# An antibody Fv against a Lactobacillaceae HMA domain

The surface covered by this binder spans helices and neighboring loops of an HMA domain-containing protein from Lactobacillaceae. It is largely polar, with both acidic and basic side chains.

Target sequence: MSGENIMEKTYAVEGMKCQGCVDTVTEKISNVSGVTNASVSLENNNVTVSGDFEENELKSSLDDTHYNIK

Starting Fv: VH: QVQLTESGPGLVAPSQSLSITCTVSGFSLSSKNVHWVRQPPGKGLEWLVVIEQNGNTYYNSALKSRLSISKDNSKSQVFLKMNSLQTDDTAMYYCARIGKANYWGQGTTLTVSS VL: DIELTQSPATLSVTPGDSVSLSCRASQSDDLDIHWYQQKSHESPRLLIKYEDELVSGIPSRFSGSGSGTDFTLSINSVETEDFGMYFCQQLYGHPWTFGGGTKLEIK

Predicted structure:
């Protein structure tokens, strides 16, 4: 699709220690406007995010948690 | 610097509605969540509701049928409404940022009395 | 909903005593627990965030610990300004909830 700004980007996520963390981060990131997919890796301490989203909105989605996107 | 200030009616008769406003400064409502918490005299804290930066809302399940929250990002204001007030809704009402940062207003007292 | 049970309801101590305040959660998950102090006619003051992280500016005599369903706020050598109410709060999932509080009072 020419002209679409659909992107996929991987961000480091600090503060994840267990599988429950993955569920929380997945929920928060998936609710950001424009996000079509969020794939969290506890092993790699990151999240891969797809869609047409603003990076600052991803960071703010975790404000109520102790997790941080880098 | 971050500030939150509550303003409300003070005294309301039973069965009426509460409308209180949280005015914020030092941050944008489009980037931060705002919570409401109340505290009856001599009792503990009760979380009521959050409105998130994106407009999503989550309510205390016991009070959900009587509560509504909205905001106007351009005016830096958050609005809490509670219907069908009874005397046990008498409390101090706070708006706050909670989580990584923690900021509370000074609170506004609501008394529900005939 | 996650229920938080704080005990004891009231703790009477002499300044200089060391105390522990308990917060028990009804569910075990990746809970985030904050601890607050509240003095008469004041807004709550955050002491500990995320179970054990001391907030900047809070005296080091305060500490937090715990995991699973059992969390503790400890005060080593209580000072006169420490008397008041203490609340725990969970921030894992909505609705967020507070414990019922522990009153720390002078014996």
């Amino acid at each position: 699709m020419s002209g679409e700004n659909i992107m996929e980007k991987t961000y480091a996520v600090e503060g994840m220690k267990c599988q429950g963390c993955v569920d929380t981060v997945t929920e928060k990131i998936s609710n950001v406007s424009g996000v079509t997919n969020a794939s969290v890796s506890l092993e790699n301490n990151n999240v891969t995010v797809s869609g047409d989203f603003e990076e600052n909105e991803l960071k703010s989605s975790l404000d109520d948690t102790h997790y941080n996107i880098k | 610097q971050v500030q939150l200030t509550e303003s409300g009616p003070g005294l309301v008769a039973p069965s009426q509605s509460l409308s209180i406003t949280c005015t914020v400064s030092g941050f944008s409502l489009s980037s931060k969540n705002v919570h409401w918490v109340r505290q009856p005299p001599g009792k503990g804290l009760e979380w009521l509701v959050v409105i998130e930066q994106n407009g999503n809302t989550y309510y205390n399940s016991a009070l959900k049928s009587r509560l509504s929250i909205s905001k106007d990002n351009s005016k830096s204001q958050v609005f809490l409404k509670m219907n069908s007030l009874q005397t046990d809704d008498t409390a101090m009402y706070y708006c706050a940022r909670i989580g990584k940062a923690n900021y509370w207003g000074q609170g506004t007292t609501l008394t529900v009395s005939s | 909903d996650i229920e938080l049970t704080q005990s004891p309801a009231t703790l009477s101590v002499t300044p200089g005593d060391s105390v522990s305040l308990s917060c028990r959660a009804s569910q075990s998950d990746d809970l985030d627990i904050h601890w607050y102090q509240q003095k008469s006619h004041e807004s709550p003051r955050l002491l500990i965030k995320y179970e054990d992280e001391l907030v900047s500016g809070i005296p080091s005599r305060f500490s937090g610990s715990g995991s699973g369903t059992d969390f503790t706020l400890s005060i080593n050598s209580v000072e006169t300004e420490d008397f008041g109410m203490y609340f725990c709060q969970q921030l894992y999932g909505h609705p967020w909830t507070f414990g019922g509080g522990t009153k720390l009072e002078i014996k």

Binder residues carry HC (heavy chain) or LC (light chain), and unprefixed residues are the target's. Numbering is sequential along each chain rather than following an antibody scheme. All structures and outcomes here were computed, and none was measured. The starting design, the initial running best, had no reliably predicted binding position.

## LC Y50W

Introduced into the starting design, LC Y50W produced a large predicted gain in binding. The complex took on a defined arrangement, with the CDR-L2 tryptophan resting against target T65 and H66. Its broader ring probably covered this loop better than tyrosine could. This variant became the running best.

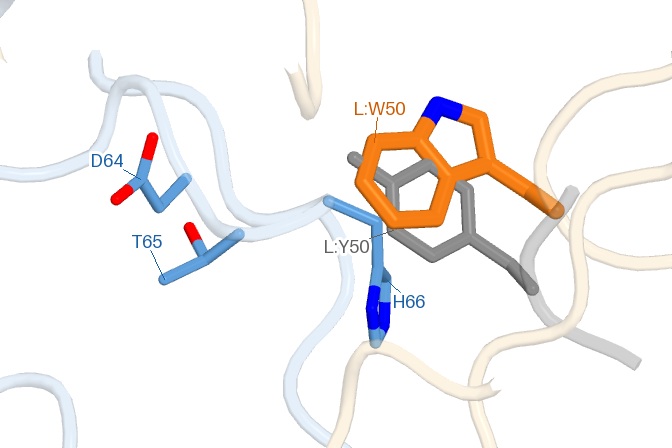
LC Y50W beside target D64, T65 and H66, with the old side chain gray, the new one orange and target residues blue. The close-ups each come from a single predicted structure, whose polar contacts are dashed; some don't hold up in repeat predictions, and the text doesn't count them.

## HC E52T + LC W50Y + LC E51N

Taken together, these swaps appeared to strongly disfavor predicted binding. No dependable complex emerged. The variant gave up both the tryptophan and the salt bridge from HC E52, in CDR-H2, to K28, so either loss could have mattered. LC E51 had made no consistent contact.

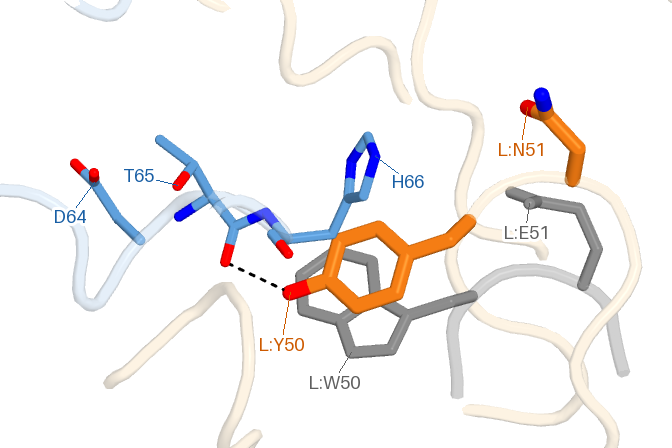
LC W50Y and LC E51N near target D64, T65 and H66.

## HC I98T + HC G99D + LC L91F

In silico, this variant's affinity fell far below the running best. Its placement became uncertain. In the CDR3 loops, HC I98 and HC G99 had grazed D63 and D64, and LC L91 had grazed D64. An added aspartate beside that acidic pair may have been repelled, though it was not tested alone.

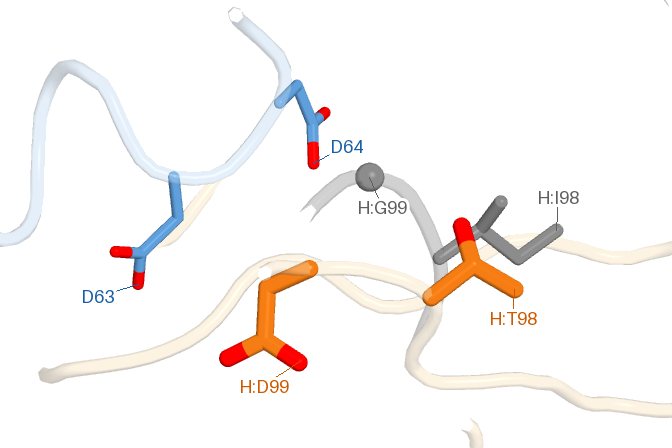
HC G99D and HC I98T, overlaid on the earlier design's pose, near target D63 and D64.

## HC K32R + HC N56T + LC D30E

Introduced into the running best, these swaps produced a gain in predicted binding. Arginine in CDR-H1 kept the salt bridge to D63, while HC T56 lost asparagine's faint contact with N31. The longer LC E30 still brushed C18 and C21 and now reached K17. Elsewhere, HC Q53 gained a hydrogen bond to S60. No single swap could be credited, and all were carried forward.

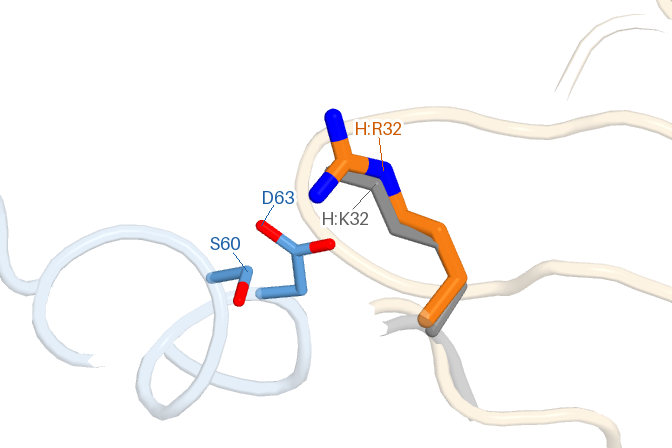
HC K32R with target S60 and D63.

## HC S30Y + HC H35Y + HC R97G

As a set, these swaps appeared to weaken modelled binding severely. The Fv had no clear position on the target. HC H35 had hydrogen-bonded to D64, HC R97 had lain at the edge of D63, and HC S30 had lacked a regular partner. A bulkier ring and a lost positive charge may both have suited the aspartates poorly.

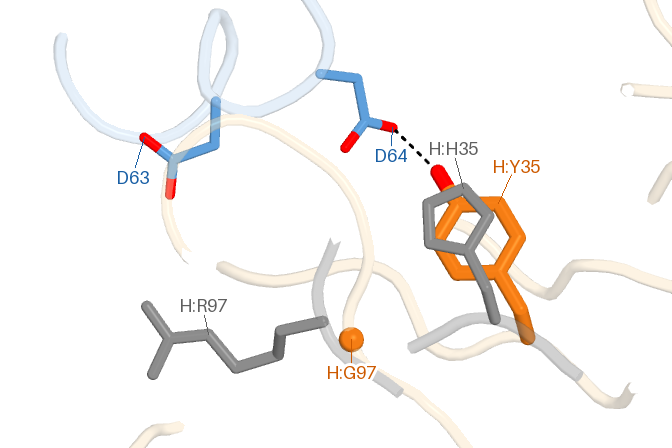
HC H35Y and HC R97G near target D63 and D64.

## HC Q53R + HC K100T + LC W50N

This variant's computed affinity declined sharply relative to the running best. Its binding position was unresolved. HC K100, in CDR-H3, had hydrogen-bonded to the backbone of L62, T65 and Y67, and had met D63 through packing and a backbone-to-backbone bond. Threonine lacks lysine's reach and charge. However, the variant also removed the tryptophan and HC Q53, which had bonded to S60 and the E57 backbone.

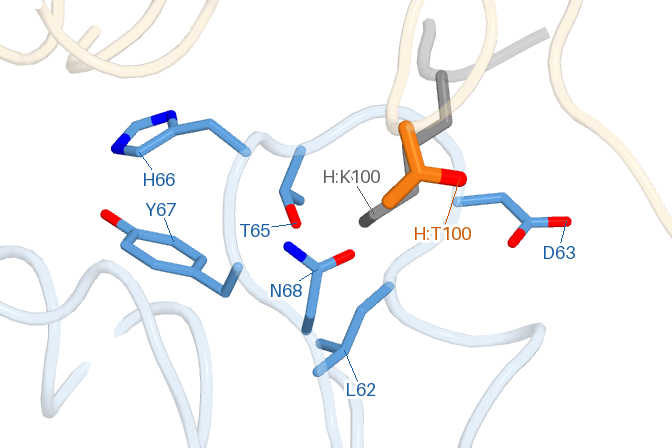
HC K100T beside target L62, D63 and T65 through N68.

## HC N54L + HC K100W + LC W96R

Added to the running best, these swaps produced a large loss in predicted binding. No trustworthy complex formed in the model. Leucine could not reproduce the side-chain hydrogen bonding available to HC N54, which had bonded to the N31 backbone. Tryptophan lacked the amine of HC K100, and arginine replaced the LC W96 ring that had lain against D64. Any of these could have contributed.

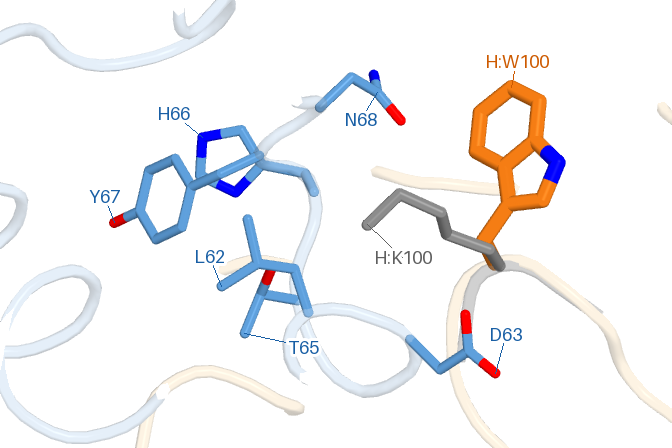
HC K100W, overlaid on the earlier design's pose, beside target L62, D63 and T65 through N68.

## HC E52T + HC Q53N + LC W50Y

Taken together, these swaps appeared highly unfavorable for predicted binding. The arrangement of the complex was again uncertain. Threonine could not form the K28 salt bridge, asparagine may have been too short for S60 and E57, and the tryptophan over T65 and H66 was gone.

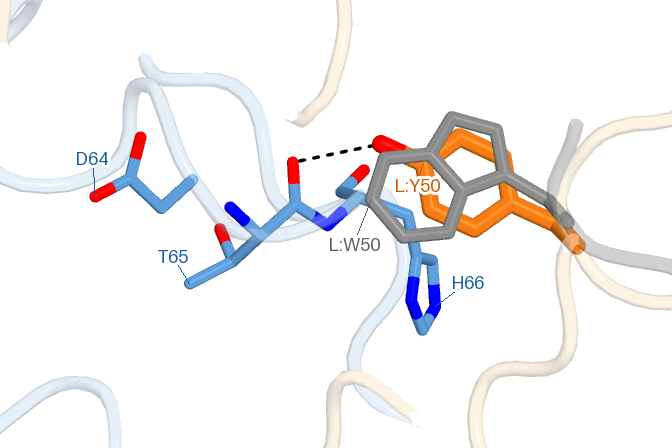
LC W50Y near target D64, T65 and H66.

## LC W96Y

In silico, the LC W96Y variant's affinity was on par with the running best. Tyrosine in CDR-L3 lay against D64 as tryptophan had, and LC E30 settled onto C18. Either aromatic ring seemed adequate here. The running best kept its tryptophan.

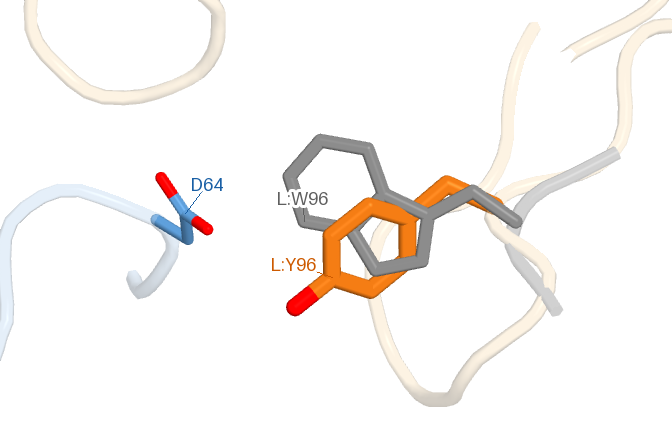
LC W96Y beside target D64.

## HC E52Q + LC L91F + LC W96L

Introduced into the running best, these swaps produced a steep drop in predicted binding. Neutral HC Q52 only brushed K28, without a salt bridge. LC F91 leaned on D64 and LC E30 on C18, but LC L96 lost touch with the target. D64 also lost its packing with HC N33 and its hydrogen bond from HC H35. The new phenylalanine apparently could not compensate.

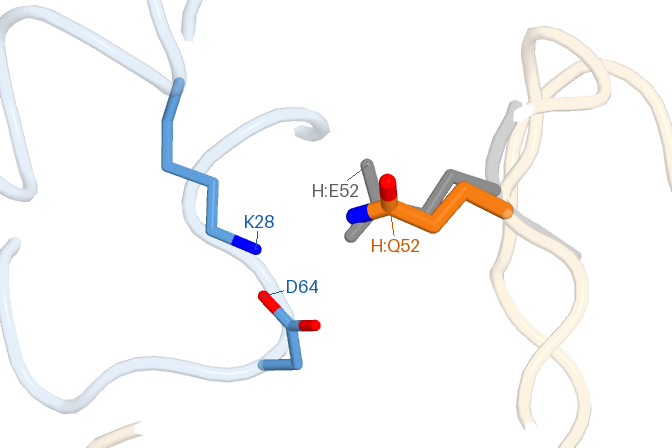
HC E52Q with target K28 and D64.

## HC I98N

Taken on its own, HC I98N appeared to disfavor predicted binding. Isoleucine had lightly touched D63 and D64, whereas asparagine touched only D64. So small a change in contacts hardly explains the decline, and isoleucine may instead have helped shape CDR-H3.

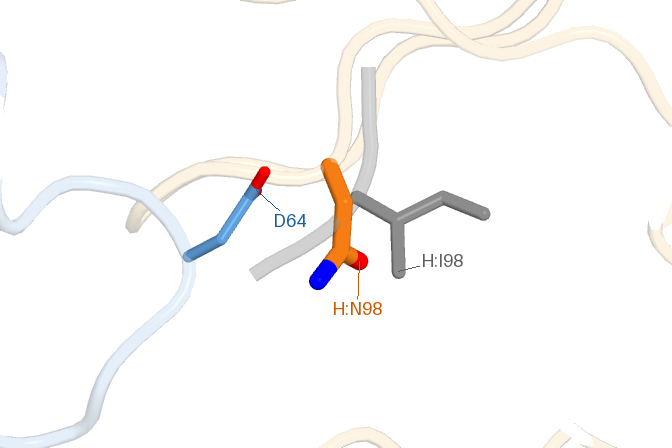
HC I98N beside target D64.

## HC Q53N + LC E30S + LC W50Y

This variant's modelled affinity dropped far below the running best. It had no settled position. Each swap shrank a contacting side chain: HC Q53 at E57 and S60, LC E30 near K17, C18 and C21, and LC W50 at T65 and H66. Undoing the earlier tryptophan gain was a plausible cause, though not isolated here.

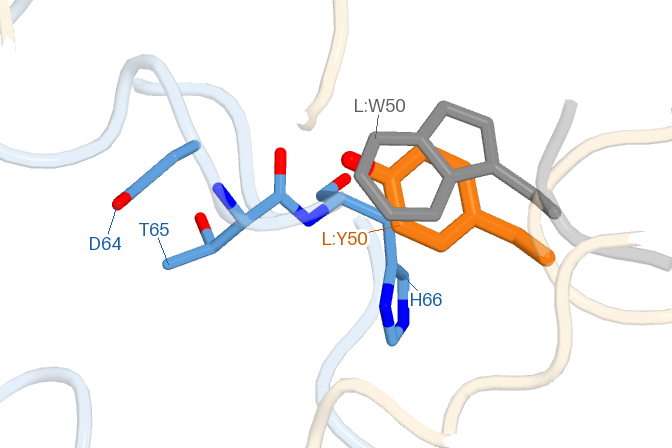
LC W50Y with target D64, T65 and H66.

## HC E52K

Placed in the running best, HC E52K produced a large loss in predicted binding. Glutamate had paired with K28, despite sitting near the like-charged D64. Lysine put a positive charge beside K28 instead. The HC N33 and HC H35 contacts with D64 disappeared, as did the HC Q53 bond to S60. This single swap suggested that complementing K28 mattered more than avoiding D64, consistent with the threonine and glutamine variants.

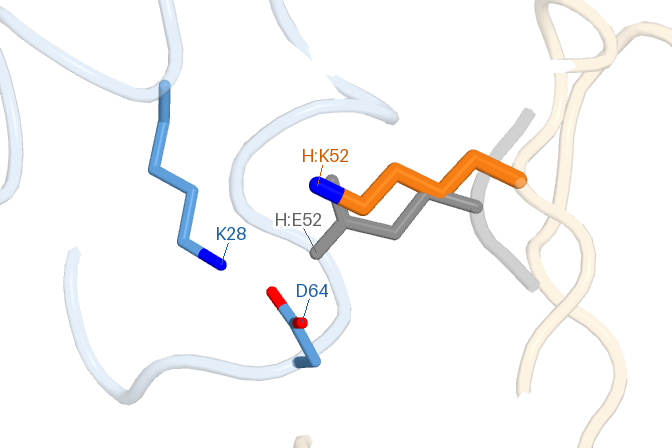
HC E52K with target K28 and D64.

## HC R32L + HC G99D + HC K100R

In combination, these swaps appeared to strongly disfavor computed binding. The Fv could not be placed reliably. Leucine removed the charge that had paired with D63, and aspartate added a negative charge near D63 and D64. Arginine preserved the charge of HC K100, but whether it could fit the same backbone site remained unknown.

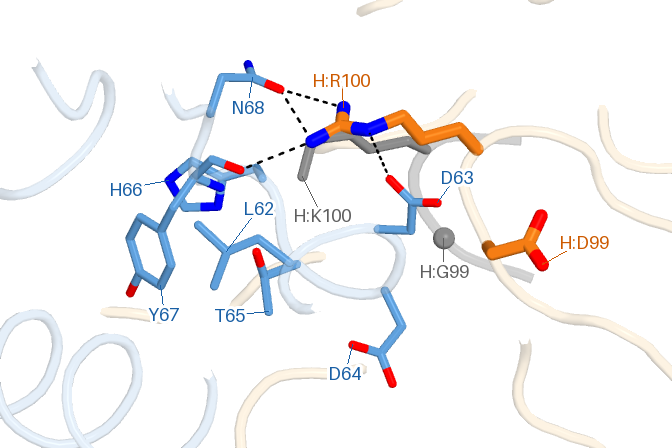
HC K100R and HC G99D beside target L62 through N68.

## HC I98N + HC K100F + LC W96N

In silico, this variant's affinity declined greatly relative to the running best. HC F100 rested on H66 and N68, without lysine's backbone bonds. LC N96 left D64, while HC N98 still grazed both aspartates. HC N33 gained contacts with D63, but the hydrogen bonds from HC Q53 to S60 and HC Y58 to E27 were lost. Aromatic packing seemed a poor substitute for lysine, although the other swaps shared in the result.

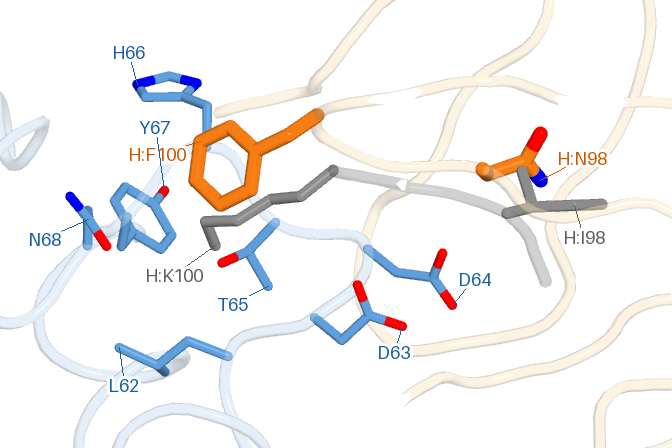
HC K100F and HC I98N beside target L62 through N68.

## HC S30T + LC Y92P + LC H94L

Introduced into the running best, these swaps produced a gain in predicted binding. LC P92 nestled against T65 and Y67, where tyrosine had made no lasting contact. HC positions 30 and LC 94 stayed clear of the target before and after. N31 gained hydrogen bonds from HC E52 and HC Y58 and packing from HC N54. HC E52 was no longer close to D64, while LC D32 lost a hydrogen bond to H66. Proline may have helped by stiffening CDR-L3, but it was not tested alone. All the swaps were kept.

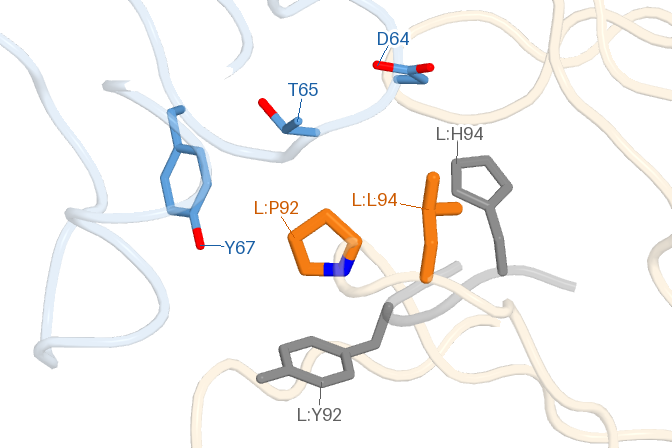
LC Y92P and LC H94L near target D64, T65 and Y67.

## The resulting design

The overall best carried HC S30T + HC K32R + HC N56T + LC D30E + LC Y50W + LC Y92P + LC H94L. Its interface was confidently modelled, and its predicted binding far exceeded that of the start.

Final Fv: VH: QVQLTESGPGLVAPSQSLSITCTVSGFSLTSRNVHWVRQPPGKGLEWLVVIEQNGTTYYNSALKSRLSISKDNSKSQVFLKMNSLQTDDTAMYYCARIGKANYWGQGTTLTVSS VL: DIELTQSPATLSVTPGDSVSLSCRASQSDELDIHWYQQKSHESPRLLIKWEDELVSGIPSRFSGSGSGTDFTLSINSVETEDFGMYFCQQLPGLPWTFGGGTKLEIK

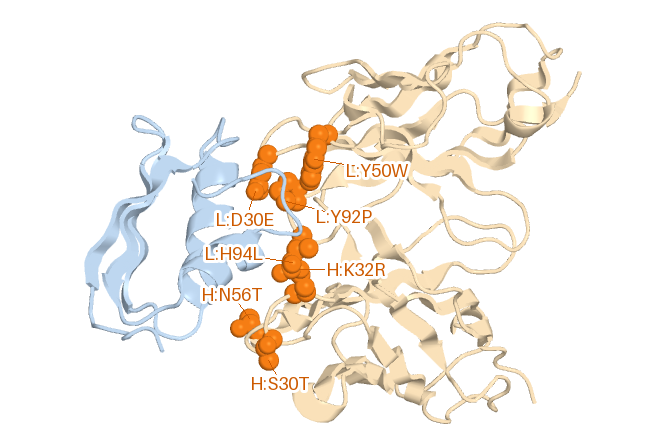
The final complex, with the target pale blue, the binder pale orange and side chains that differ from the start as orange spheres.

## What this target wants

The predictions favored a binder that surrounded the target's D63 to Y67 loop. That meant tryptophan at LC 50 over T65 and H66, a positive side chain at HC 32 for D63, and hydrogen bonding from HC N33 and HC H35 to D64. Tryptophan or tyrosine served at LC 96, and isoleucine was preferred to asparagine at HC 98. Lysine at HC 100 engaged the loop backbone and proline at LC 92 lay against T65 and Y67, although neither position was tested alone.

Along the helices, the predictions favored glutamate at HC 52 opposite K28. The best design also placed polar HC Q53 at E57 and S60, HC N54 and HC Y58 around N31 and E27, and LC E30 within hydrogen-bonding reach of T24 and Y67.

The clearest things to avoid were a positive charge facing K28 and a return to tyrosine at LC 50. On the weaker evidence of combined swaps, the predictions also discouraged aspartate at HC 99, replacing HC K100, and non-aromatic residues at LC 96.